Fitting a nanobody to a DUF3024 protein

A surface that mixes charged and oily side chains poses an awkward chemical problem: a binder has to cover the nonpolar parts without leaving nearby charges cut off from both water and a partner. This site on a DUF3024 domain-containing protein was such a surface, with arginines, lysines and aspartates among exposed hydrophobic residues.

The target sequence: MNALDRVQVAKTVRTFLDTKRPVDPAIRVKLDFAFRFHRQSVELLEIRPKFNKPGKTDHAFAKATFVKAQAIWKVYWMRGNLKWHPYQLAKVRSLNAFLKLVGEDKHHCFFG

The starting nanobody: QVQLVESGGGLVQAGGSLRLSCAASGRDFSDDTMGWFRQAPGKEREFVAAINWDGDSTYYADSVKGRFTISRDNAKNTVYLQMNSLKPEDTAVYYCAAHNIERVTDDSDIYKYWGQGTQVTVSS

Here is the predicted structure of the unmutated complex.
Amino acid sequence: MNALDRVQVAKTVRTFLDTKRPVDPAIRVKLDFAFRFHRQSVELLEIRPKFNKPGKTDHAFAKATFVKAQAIWKVYWMRGNLKWHPYQLAKVRSLNAFLKLVGEDKHHCFFG
Amino acid sequence: QVQLVESGGGLVQAGGSLRLSCAASGRDFSDDTMGWFRQAPGKEREFVAAINWDGDSTYYADSVKGRFTISRDNAKNTVYLQMNSLKPEDTAVYYCAAHNIERVTDDSDIYKYWGQGTQVTVSS
């Protein structure tokens, strides 16, 4: 992705994640949601404090990889073995379609 | 093998300037948010400044706004802190830090990679 594509992707993902982030700041310090870019991918993250030590963990639970040649997004979820697995409907044509799959969570892959 | 190495610290008179550098190696930091933190003796580490991967979003602690400027050169894998109008209360060890989340943040718990620090001493 180029810089302009990342800005547009970030805006869309941030808007979606804002609907999932706890509103109460006291809850948000215990559980928050974010995202990161990695090459052609956007990864959705769950953020929690580390147990009894400084710092926070970021657990990637969903990923969409843009394939420019096909103009598609490949969809993955994180299984308990800490490996990315293709989602059942593994290809979508838009970032919003990916986020809709994550939000609906019909196969209980993303939010447990 | 992942390293952040600060340099450019030293002793400076109040009102003076210093430019800190942080050279990053051992992985590709071009997608990372980079930040500066500082810690004075007997105090908790505090946020100074952060900059996103493309250099467009910056965030500064209130105590340094207008005096400090964070910048980056991705070709050199380096982040900078230009410190002007230095005050004795700026005396601290300055740490470079990085994280790979799309968030320009002052929360030190988010940052995963840290340098060893460089001493800045501002004399009155």

All structures and binding outcomes here were predicted by computer, not measured. A script chose the substitutions, and each design was built on and compared with the best so far, the baseline.

At the start, the binder's D31 in the CDR1 loop formed a salt bridge with target R6, against which W53 in CDR2 also rested. CDR3 made the remaining contacts, through residues between positions 100 and 112.

For the binder carrying D32Y/N100T/E102D/I110L, predicted association with the target was favored over the starting design. The shorter D102 kept a backbone hydrogen bond with target F35 and gained a salt bridge with target R14. T100 preserved the hydrogen bond to target R36, position 110 shifted from target I47 to K56, and binder position 32 had no steady contact either way. The new salt bridge may have helped, but no substitution was isolated. All four were carried forward.

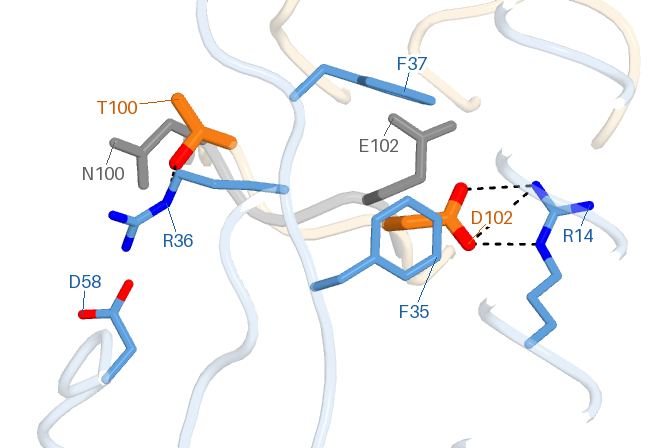
E102D and N100T near target R14, F35 and R36, with old side chains gray, new ones orange and target residues blue. Dashes in these pictures mark polar contacts in a single prediction; the description keeps to bonds found in a majority of the models.

With S30G/D31G/I101W/R103N, the binder likely ranked far below the baseline. It could not be placed reliably on the target, so only the old contacts offered clues. The substitutions removed the side chains that had paired with target R6 and D32, and put a bulky ring where I101 had fitted against target L45 and D58.

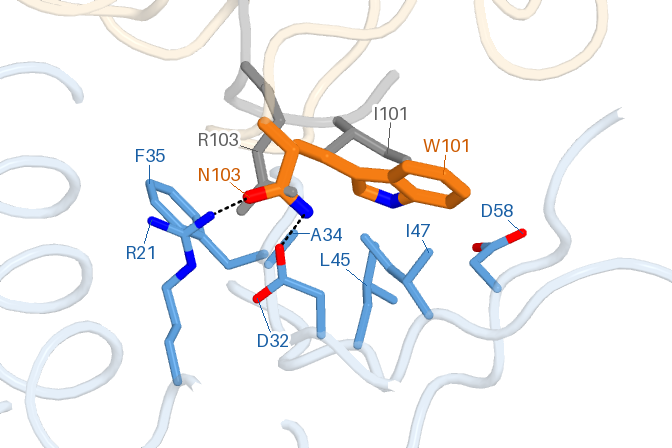
I101W and R103N near target R21, D32, L45 and D58.

For this binder, W53F helped predicted binding. Tryptophan had lain against target R6, V7, A10 and F37, whereas phenylalanine settled against target F35 and F37. The smaller ring probably suited that aromatic pair better. The substitution was kept, even though binder K112 lost its salt bridge with target D58.

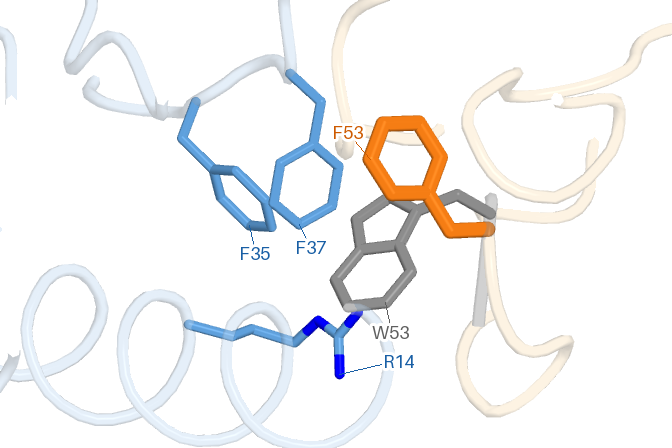
W53F beside target R14, F35 and F37, with the old binder laid onto the new pose.

What F53Y/D54E/I101P/D107E did was lower predicted affinity sharply. Y53 kept the aromatic contacts and added a hydrogen bond, but E54 gave up a salt bridge with target R14, P101 lost contact with target D58, and E107 lost a hydrogen bond to the backbone of target K56. Binder R103 also parted from target D32. These scattered losses apparently outweighed the gains.

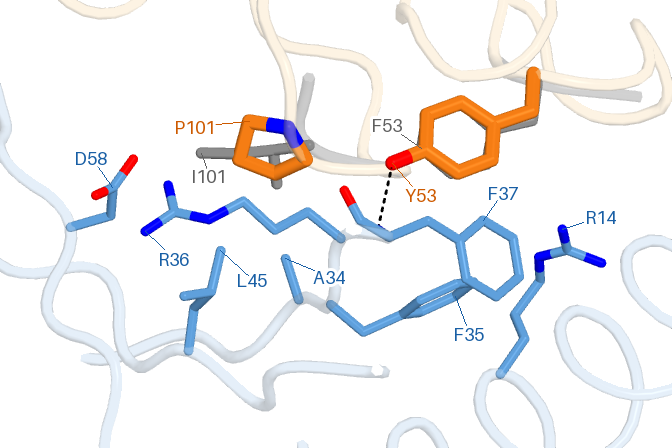
I101P and F53Y near target F35, F37, L45 and D58.

Variant R103L showed a large loss in computed affinity. Although it sat close to the like charge of target R21, the arginine had formed a salt bridge with target D32 and a hydrogen bond to the backbone of target F33. Leucine could make neither and only grazed its neighbors, so in this pose it seemed to offer little in return.

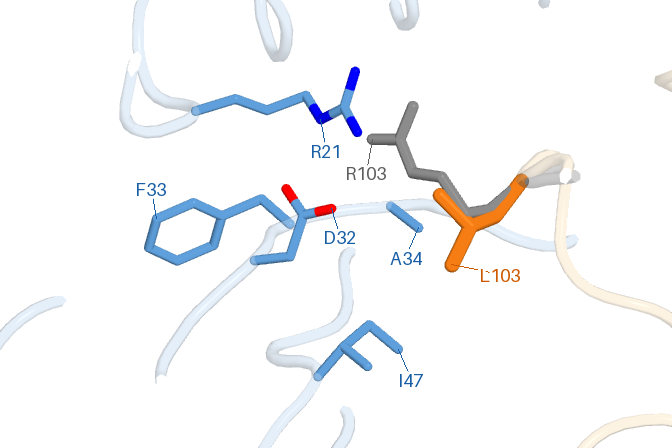
R103L among target R21, D32, F33, A34 and I47.

The prediction for H99S was an improvement, and it joined the baseline. Neither side chain steadily touched the target, but farther along CDR3, D107 and L110 gained contact with target K56, and D109 with target K50. The smaller residue may have acted indirectly, by letting the loop settle differently.

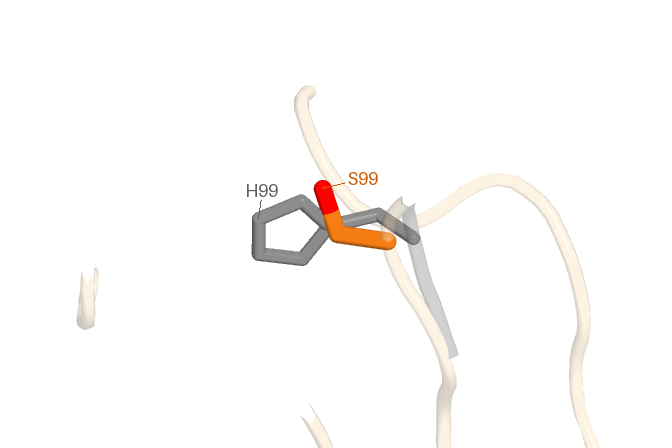
H99S, with no target residue close enough to be drawn.

For the binder carrying F53V/D107E/L110R, modelled association was strongly disfavored relative to the baseline. E107 and R110 made new salt bridges with target K56 and D58, respectively. However, valine lost the ring's contacts with target F35 and F37, and binder R103 lost its bridge to target D32. Exposed ion pairs compete with water, and these apparently could not cover the losses.

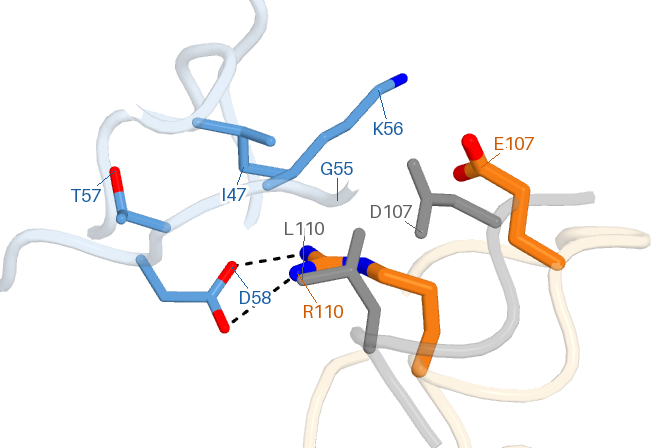
L110R and D107E near target K56, T57 and D58.

With F53W/D102E/R103I/D107S, the design was predicted to fall far below the baseline, and no reliable complex emerged. Two substitutions restored starting residues where F53 had met the target's aromatic pair and D102 had reached target R14. That may have been costly, but the cause could not be separated from the other two changes.

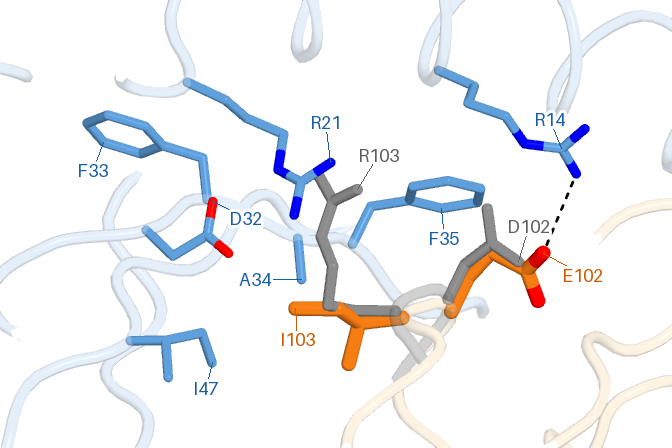
R103I and D102E near target R14, D32, F35 and I47.

Tried again on the baseline that now carried S99, R103L was about neutral for predicted binding. The arginine's polar bonds were lost as before, but this time leucine rested against target I47, which plausibly compensated. A single change elsewhere in the loop had altered the cost of the same substitution. The baseline kept R103.

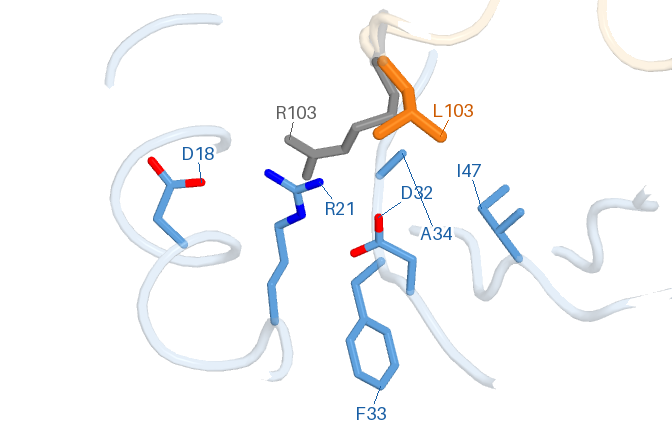
R103L among target D18, R21, D32, A34 and I47.

The effect of N52D/D54E/R103Q was a steep drop in expected affinity. E54 again traded the salt bridge with target R14 for contact with target V7, while position 52 only brushed R14 before and after. Q103 made hydrogen bonds to target D32 and F33 but had no charge to pair. The repeated shift at position 54 suggested that an acid's length mattered as well as its charge.

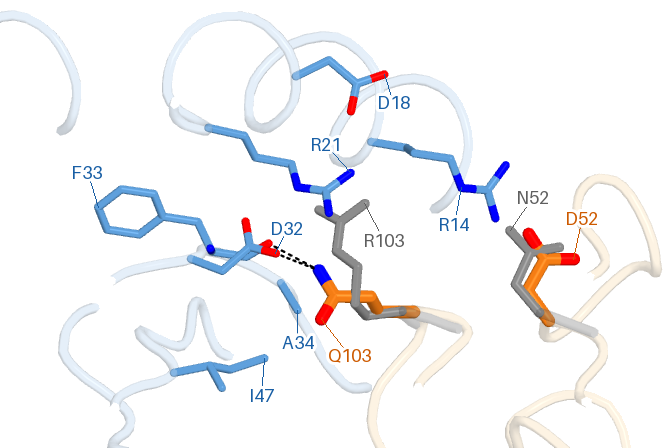
R103Q and N52D near target R14, D32, F33 and A34.

Variant D31G/I101E/L110P suffered a large predicted loss in affinity and gave no dependable pose. Glycine removed the side chain that had engaged target R6 and F37. Glutamate put a negative charge where isoleucine had touched target L45 and the acidic D58, and proline constrained the loop beside target K56 and T57. Any of these could have hurt.

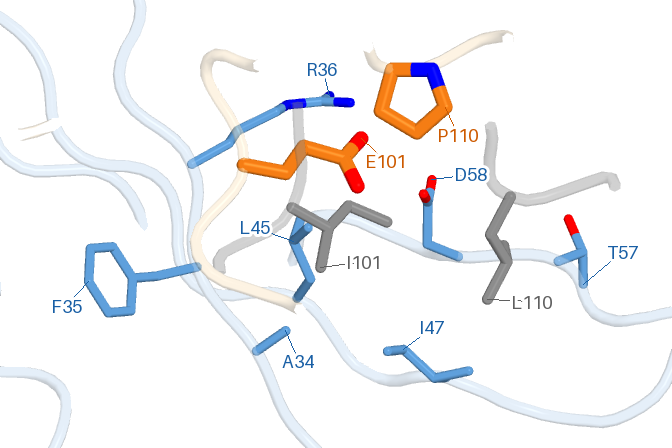
I101E and L110P near target L45, I47, T57 and D58.

The computed verdict on T100Q/R103L/D107S was an improvement, and all three were carried forward. L103 now lay against both A34 and I47 of the target, with no positive charge left there to face target R21. S107 still touched target K56, though without the backbone hydrogen bond, and position 100 stayed at the fringe. Better seating of the leucine was a plausible explanation, but the gain belonged to the combination.

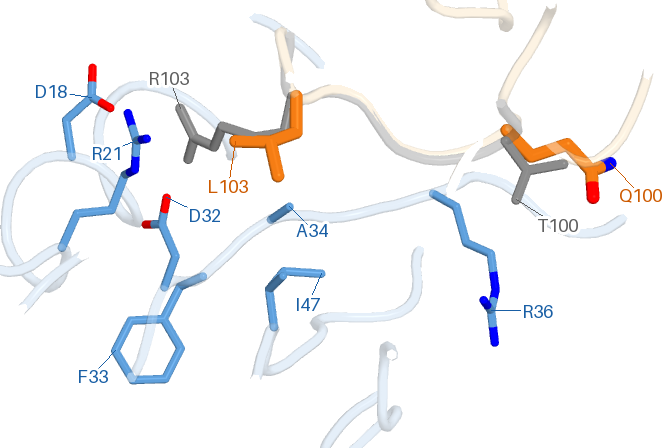
R103L and T100Q near target R21, A34, R36 and I47.

For the binder carrying D28T/Q100N/L103S/S107D, predicted association was heavily disfavored. T28 in CDR1 lost a salt bridge with target R6, and the small, polar S103 gave up the packing against target A34 and I47. Binder I101 also lost contact with I47. Contacts at positions 100 and 107 hardly changed, making the other two substitutions the likelier causes.

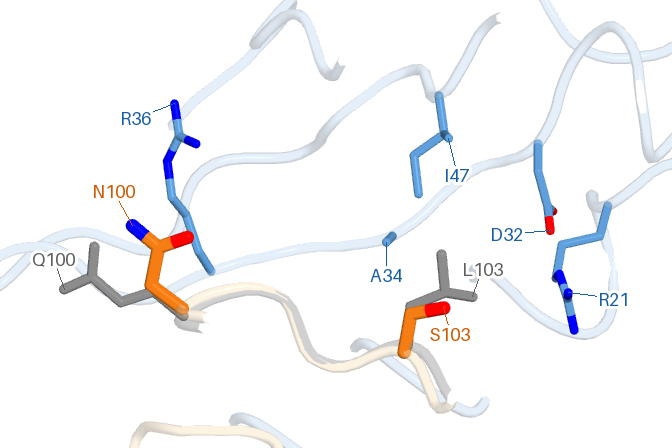
L103S and Q100N near target A34, R36 and I47.

With F53R/D109K/L110Q, the binder likely ranked far beneath the baseline. R53 left the target's aromatic pair for A10. Reversing the charge at position 109 cost a salt bridge with target K50 and a hydrogen bond to the backbone of target K56, while Q110 made only glancing contacts. Two added positive charges were probably a poor match for such basic surroundings.

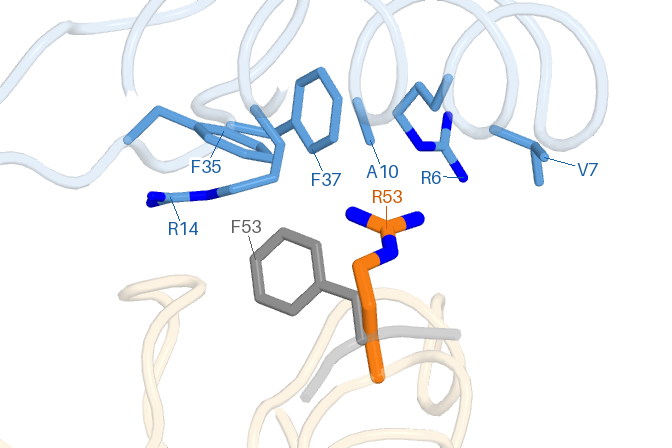
F53R near target A10, R14, F35 and F37.

For this binder, L103V greatly hindered predicted binding. Valine, one carbon shorter, still touched target A34 but no longer reached target I47. Binder I101 lost that contact too, although L110 picked it up. Since this substitution came alone, it suggested that hydrophobicity at position 103 was not enough without reach.

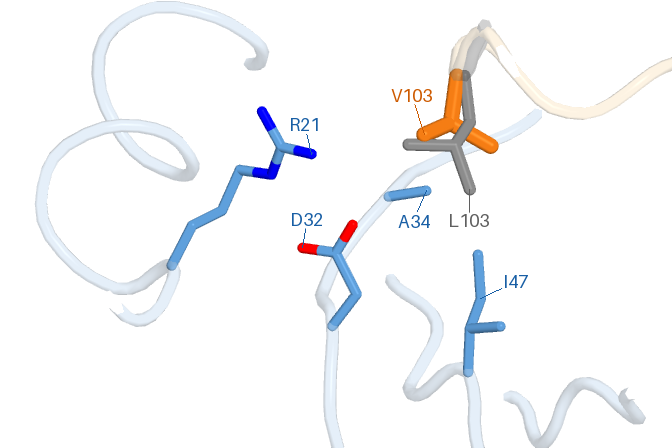
L103V beside target R21, D32, A34 and I47.

What F53W/D109N/L110M did was cut modelled affinity substantially. Tryptophan lay against target V7, A10 and R14 instead of F35 and F37. N109 kept the hydrogen bond to the backbone of target K56 but lost the salt bridge with target K50, and M110 lost contact with target T57. Each substitution looked conservative, yet each gave up a specific contact.

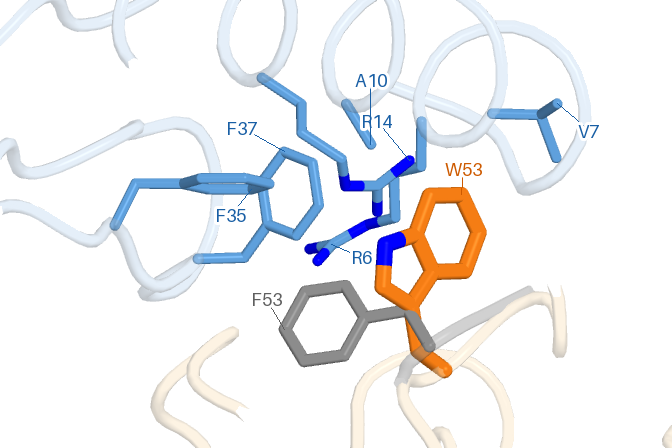
F53W near target V7, A10, R14, F35 and F37.

The best design overall was the one produced by T100Q/R103L/D107S. Relative to the start it carried D32Y/W53F/H99S/N100Q/E102D/R103L/D107S/I110L, and it was predicted to bind far better, with a confidently modelled interface.

Its sequence: QVQLVESGGGLVQAGGSLRLSCAASGRDFSDYTMGWFRQAPGKEREFVAAINFDGDSTYYADSVKGRFTISRDNAKNTVYLQMNSLKPEDTAVYYCAASQIDLVTDSSDLYKYWGQGTQVTVSS

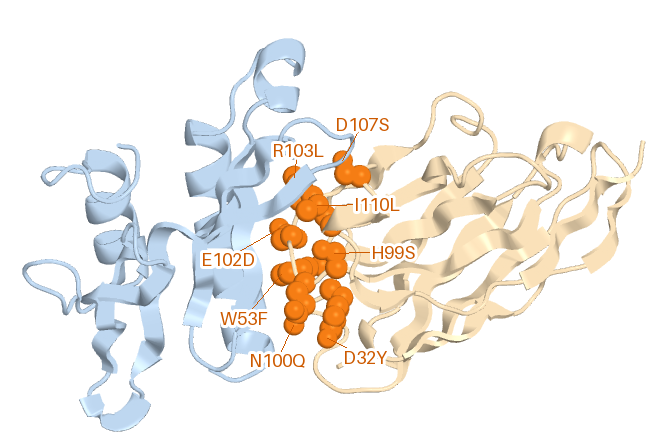
The final complex, with the target pale blue, the binder pale orange and side chains that differ from the start as orange spheres.

Against this target, the predictions favored hydrophobic contacts on the strands, bordered by acids. The binder did best with phenylalanine at 53 against target F35 and F37, isoleucine at 101 against target L45 and I47, leucine at 103 across target A34 and I47, and leucine at 110 against target K56 and T57. Its aspartates met the target's positive charges: 28 and 31 paired with R6, 54, 56 and 102 with R14, and 109 with K50. Binder D102 also joined its backbone to that of target F35.

The predictions argued most directly against tryptophan at 53 and valine at 103. Removing or lengthening the paired aspartates, adding positive charges and putting proline in CDR3 also looked worth avoiding, though these were only tried in combinations. The surrounding loop mattered too: leucine at 103 was tolerated once the binder had S99, and was favored only together with Q100 and S107.